A tryptophan, with its broad double ring, stood out among the residues of our site, a mostly helical surface on a DinB family protein from Bacillaceae.

This was the target sequence: MINGGNTMSSIVLGQFNKVRGWTIQISEKLSEEMVNIQPEGFNNTIKWHLGHLVTETEYFMFELSKRPMNIPDHYNDFFAPGTKPANWIGQAPPLTELINELKDQLKRVNENPFETFHQILEKPVHGFTTMMDAASFSVLHESVHIGHIEAMERLLKISDL

And this was the starting minibinder, 63 residues long: MSEETKRASRRIYEETREDLRRRFAELYGDDDLDDEVRARRFQLLLYALAEIRSQFGPEVFED

Every structure here was computed, and every reported effect came from a prediction about the interface, with nothing measured. Each round mutated the best binder so far, which we will call the parent. At the outset, the model could not place the binder on the target with confidence.

Judged against that starting parent, Tyr47Phe + Ala48Met made essentially no difference to predicted binding. The pair removed a hydroxyl and added a longer, greasy side chain in the binder's second helix. The placement stayed uncertain, so we had no contacts to interpret, and the parent remained.

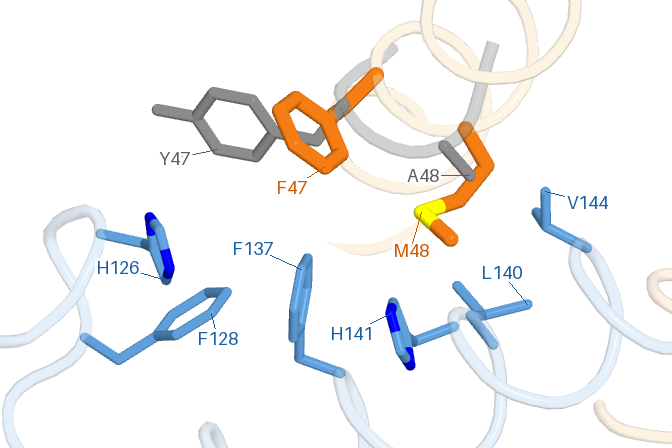
Tyr47Phe + Ala48Met near the target's His126, Phe137 and Leu140, with old side chains in gray, new ones in orange and target residues in blue. Only one of the repeated predictions is pictured each time, with dashes for its possible hydrogen bonds; the text goes by what most predictions agree on, which may be fewer bonds.

In round two, Phe56Ile reduced modelled engagement of the target. It swapped a ring for a branched side chain in a binder loop. Neither version had a reliable pose to tell us why, and Phe56 stayed.

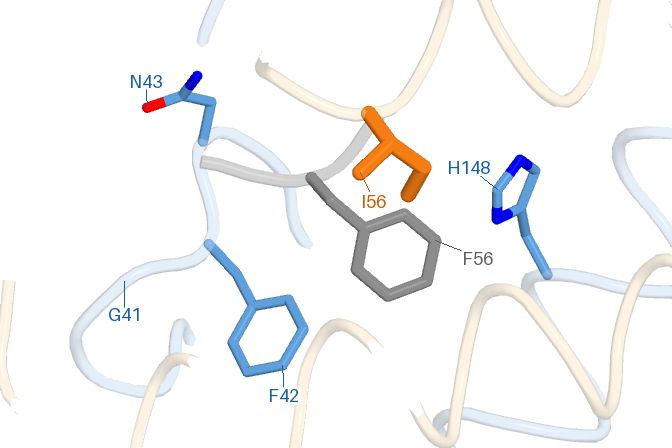
Phe56Ile beside the target's Phe42, Asn43 and His148.

Modelling suggested that with Tyr28Phe + Gly57Lys, the binder gained a great deal of affinity. A definite pose now emerged. Phe28, in the binder's first helix, rested against the target's Gln15, Val139 and Leu140, a largely nonpolar patch that plausibly suited a ring without a hydroxyl. Lys57, in a binder loop, formed a salt bridge with the target's Glu40. We could not divide the credit, and both entered the new parent.

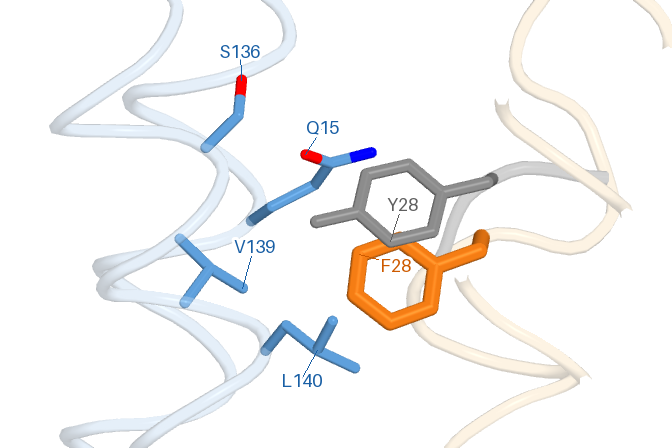
Tyr28Phe with the target's Gln15, Val139 and Leu140.

Given Thr16Val + Leu45Tyr, the variant was expected to surpass the parent. In the first helix, Thr16 had touched the target's Gly147 and Ala151 and hydrogen-bonded to its Arg154. Val16, similar in shape but nonpolar, lay against Gly147 and His148 instead. In the second helix, Tyr45 just grazed the target's Leu140, where leucine had made no lasting contact. The pose also shifted: the binder's Thr5 gained a hydrogen bond to the target's Glu40, while the binder's Asp19 lost its salt bridge to Arg154. The gain could not be pinned on either mutation, and both were carried forward.

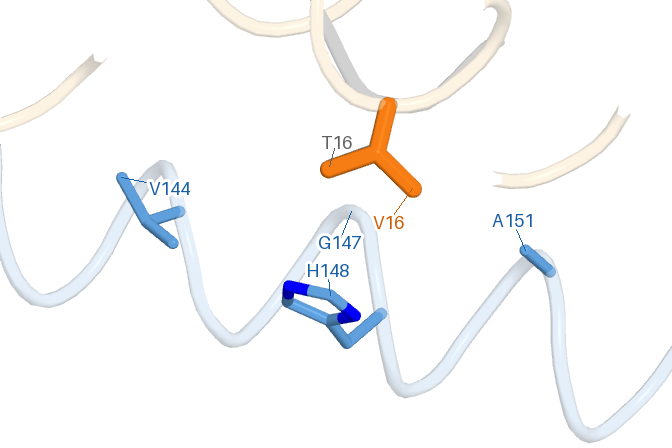
Thr16Val near the target's Gly147, His148 and Ala151, with the old binder laid onto the new pose.

Arg40Lys was predicted to be neutral for binding. In the binder's second helix, arginine had both leaned on the target's Asp133 and formed a salt bridge with it. Lysine kept only the bridge, suggesting that the positive charge was what mattered. The parent kept its arginine.

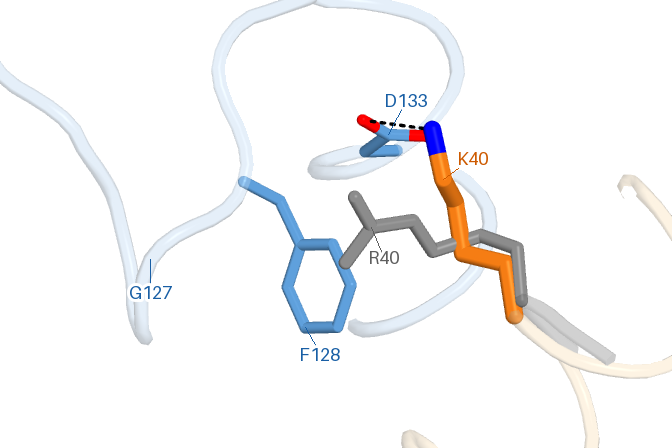
Arg40Lys beside the target's Asp133.

With Glu51Leu in place, the modelled binder engaged the target better than the parent did. This second-helix glutamate had only brushed the target's His52, Phe137, His141 and His145, and leucine only brushed Phe137. Added packing hardly explained the gain; perhaps it helped to remove a charge with no good partner. Leu51 joined the parent.

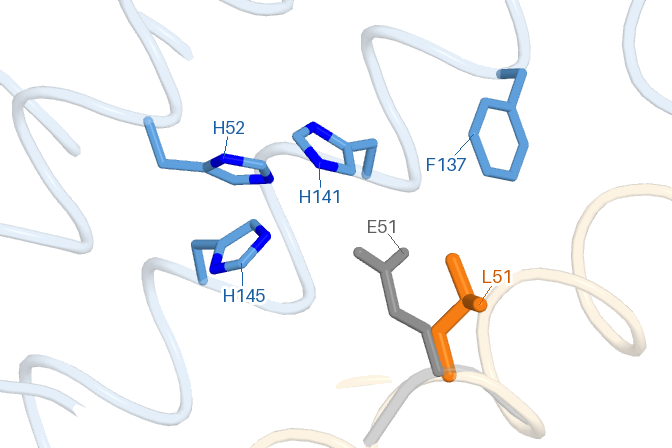
Glu51Leu near the target's His52, Phe137, His141 and His145.

Compared with this parent, Ser9Leu sharply diminished predicted binding. The small first-helix serine had skimmed the target's Glu40 and Gly41. Leucine reached the target's Phe42, but the binder's Thr5 lost its hydrogen bond and packing with Glu40. The extra bulk may have disturbed the fit against this target loop, and the mutation was dropped.

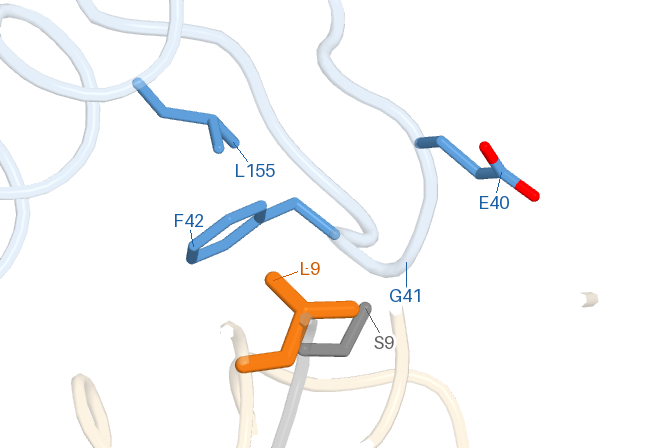
Ser9Leu beside the target's Glu40, Gly41 and Phe42.

In round eight, Phe24Tyr + Arg40Glu greatly reduced modelled engagement. The binder's Phe24, in the first helix, had sat against the target's Leu140, which tyrosine scarcely reached. At binder position 40, the salt bridge gave way to a negative charge near the target's equally negative Asp133. Either could have hurt, and neither was kept.

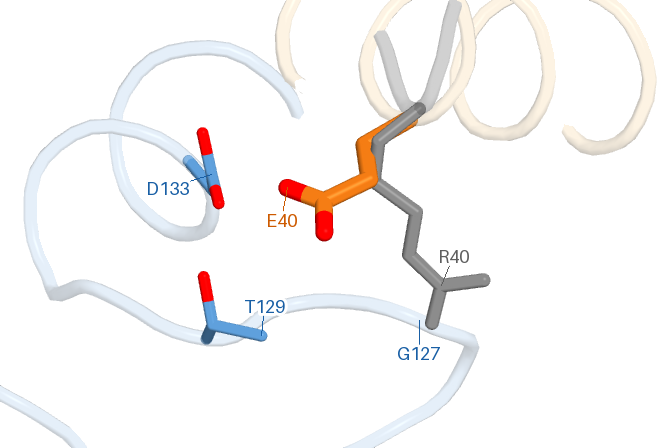
Arg40Glu near the target's Asp133, with the old binder laid onto the new pose.

Modelling suggested that upon Val16Ser + Glu26Leu, the binder lost much of its affinity. Serine only grazed the target's Gly147 and His148, where valine had fitted closely. Farther along the first helix, leucine kept the contact with the target's Trp22 but gave up glutamate's packing and salt bridge with its Lys18. Lost packing and lost charge pairing were both plausible causes, and the parent stood.

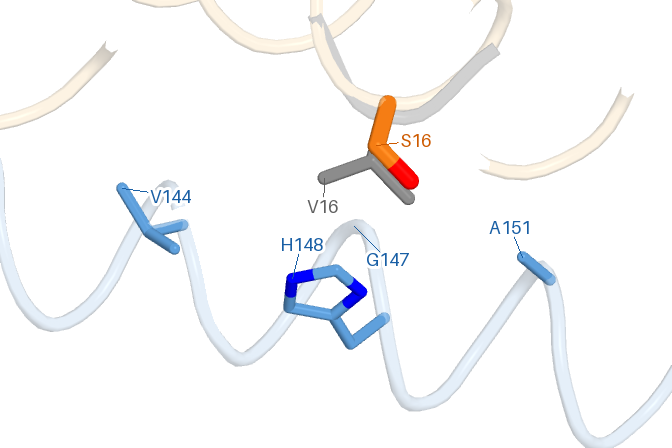
Val16Ser near the target's Gly147, His148 and Ala151.

Given Leu20Ala + Phe28Leu, the variant was expected to fall far short of the parent. Both shrank side chains on the binder's first helix. Alanine lost leucine's hold on the target's Ser143 and Val144, while Leu28 let go of Val139 and Leu140 and only just met Gln15. The pair probably left the interface underfilled, and it was set aside.

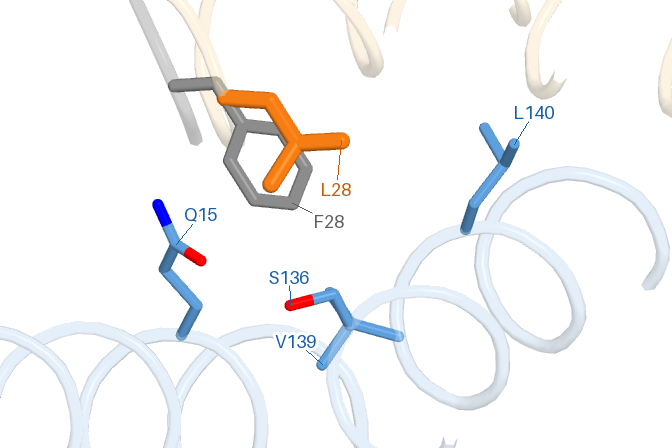
Phe28Leu with the target's Gln15, Val139 and Leu140.

The predicted effect of Glu15Asp was neutral. The shorter acid, in the binder's first helix, no longer formed a salt bridge with the target's Arg154. That bridge may have been worth little, or small gains elsewhere may have offset it. Glu15 stayed.

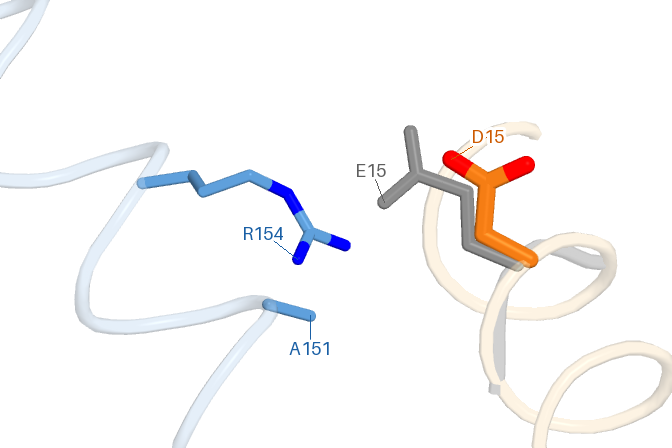
Glu15Asp near the target's Ala151 and Arg154.

With Leu20Val in place, the target was engaged far worse in the model. Valine still touched the target's Val144 but no longer reached Ser143. Here the binder's position 20 was changed alone, and like the alanine variant, the result suggested that it needed leucine's length. Valine's poorer fit to a helix may also have counted. Leu20 was retained.

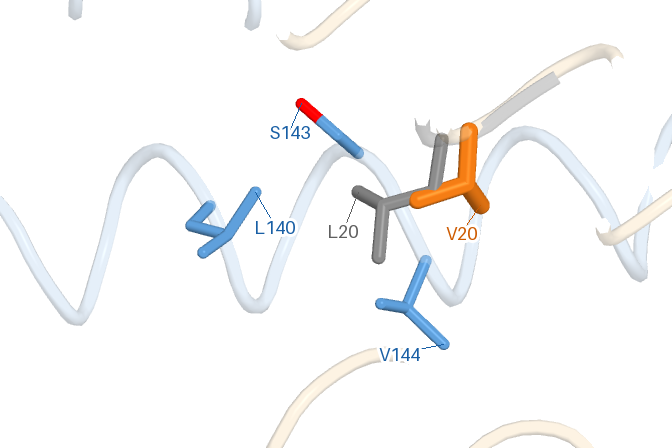
Leu20Val beside the target's Ser143 and Val144.

Judged against the parent, Leu27Gln weakened predicted binding severely. In the binder's first helix, leucine had nestled among the target's Gln15, Lys18 and Trp22, with a backbone hydrogen bond to Gln15. Glutamine kept only the packing with Gln15, and the binder's neighbouring Glu26 lost its salt bridge to Lys18. A polar amide was probably a poor cover for the tryptophan ring and lysine's hydrocarbon stem, and leucine stayed.

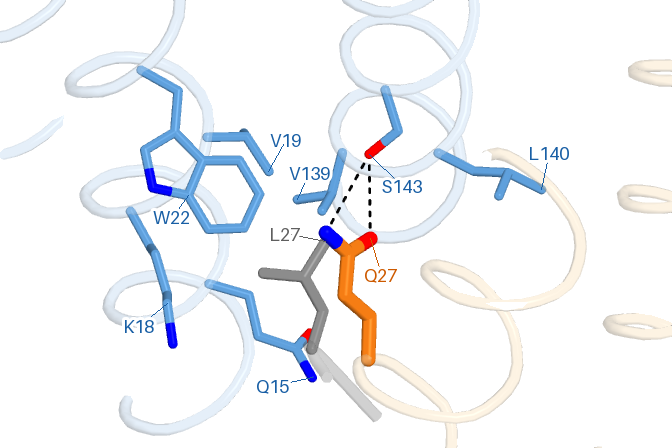
Leu27Gln among the target's Gln15, Lys18 and Trp22.

In round fourteen, Arg23Leu + Tyr45Val cut modelled engagement steeply. The variant no longer had a dependable pose. The binder's Arg23, in the first helix, had lain along the target's Trp22, Ser143 and Ile146 and paired with its Glu150, whereas Tyr45 had hardly touched the target. That made losing the arginine the likelier cause, though it was not tested alone. Both mutations were discarded.

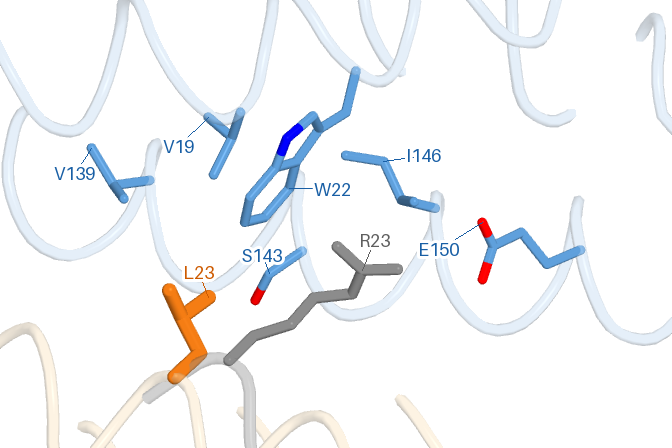
Arg23Leu near the target's Trp22, Ser143, Ile146 and Glu150.

Modelling suggested that with Arg40Glu alone, the binder lost affinity. Again, a like charge replaced the salt bridge to the target's Asp133. Since lysine had been tolerated, repulsion was a reasonable explanation. The loss was smaller than in round eight, implying that Phe24Tyr had added a cost there, perhaps by bringing a hydroxyl to a nonpolar contact. The parent was unchanged.

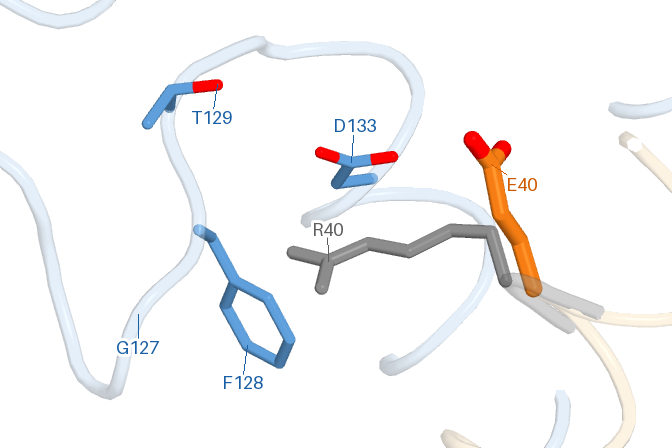
Arg40Glu with the target's Gly127, Phe128 and Asp133.

Given Leu44Phe + Tyr47Arg + Ser54Ala, the variant was expected to outdo the parent in binding. All three lay in the binder's second helix. Phe44 kept leucine's contacts with the target's Phe128, Ser136 and Phe137 and added Asp133, plausibly filling that aromatic patch better. Arg47 gave up tyrosine's packing on the two target phenylalanines, but stayed against the target's His126 and hydrogen-bonded to its backbone. Ala54 preserved serine's backbone hydrogen bond to the target's Asn43. No mutation could be singled out, and all three passed into the parent.

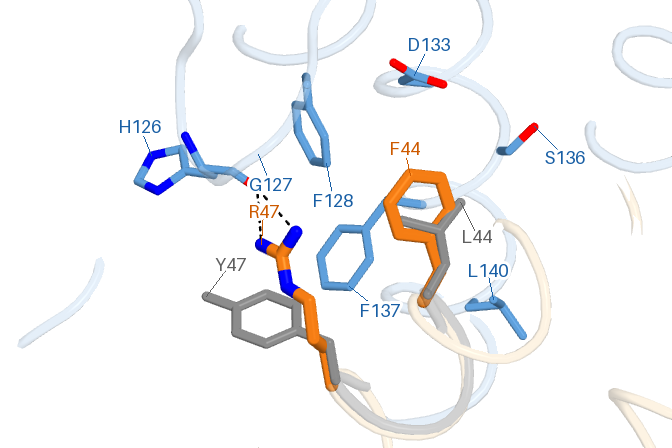
Leu44Phe and Tyr47Arg near the target's His126, Phe128, Asp133 and Phe137.

Asp32Leu + Arg41Leu + Ile52Val was predicted to be strongly unfavorable for binding. Leu32, in a binder loop, found a new contact with the target's Ile11. In the second helix, Leu41 settled against the target's Phe128, Ser136, Phe137 and Leu140, where arginine had made only glancing contacts, and Val52 met His148 instead of isoleucine's partner, Val144. Meanwhile, the binder's Gln55 lost a hydrogen bond to the target's Asn44, and its Arg40 and Arg47 lost packing. The contacts did not clearly explain so large a drop, and the trio was rejected.

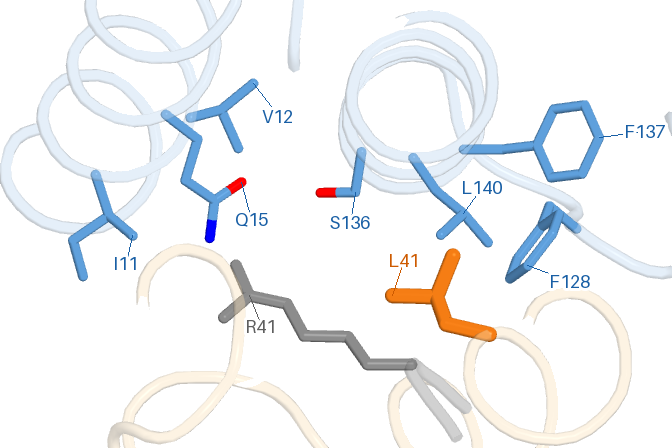
Arg41Leu near the target's Phe128, Ser136, Phe137 and Leu140.

The best design was therefore the one from round sixteen, carrying Thr16Val + Tyr28Phe + Leu44Phe + Leu45Tyr + Tyr47Arg + Glu51Leu + Ser54Ala + Gly57Lys. It had a confidently modelled interface and far better predicted binding than the start.

This was its sequence: MSEETKRASRRIYEEVREDLRRRFAELFGDDDLDDEVRARRFQFYLRALALIRAQFKPEVFED

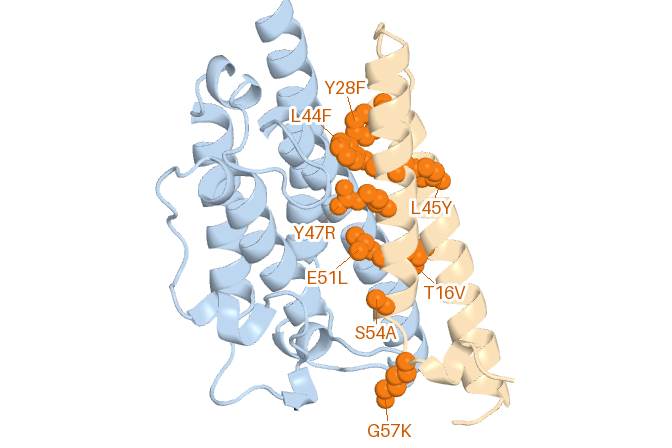
The whole final complex, with the target in pale blue, the binder in pale orange and side chains that differ from the start as orange spheres.

So what did this target want? The predictions favored a well-filled nonpolar face on the binder's first helix, most clearly Leu20 against the target's Ser143 and Val144, and Leu27 against its Gln15, Lys18 and Trp22. Evidence from combined mutations also supported phenylalanines at binder positions 24 and 28 over the target's Leu140, valine at 16, and phenylalanine at 44 beside the target's Phe128 and Phe137.

Around that core, the predictions favored a positive charge at binder position 40, facing the target's Asp133, and leucine over glutamate at 51. Less directly, they supported the binder's Arg23 opposite the target's Glu150, its Glu26 opposite Lys18, and its Phe56 and Lys57 along the target loop from Glu40 to Asn43. They argued against shrinking the core side chains or making them polar, against an acid at binder position 40, and against bulk at position 9, where a new hydrophobic contact did not make up for what was lost.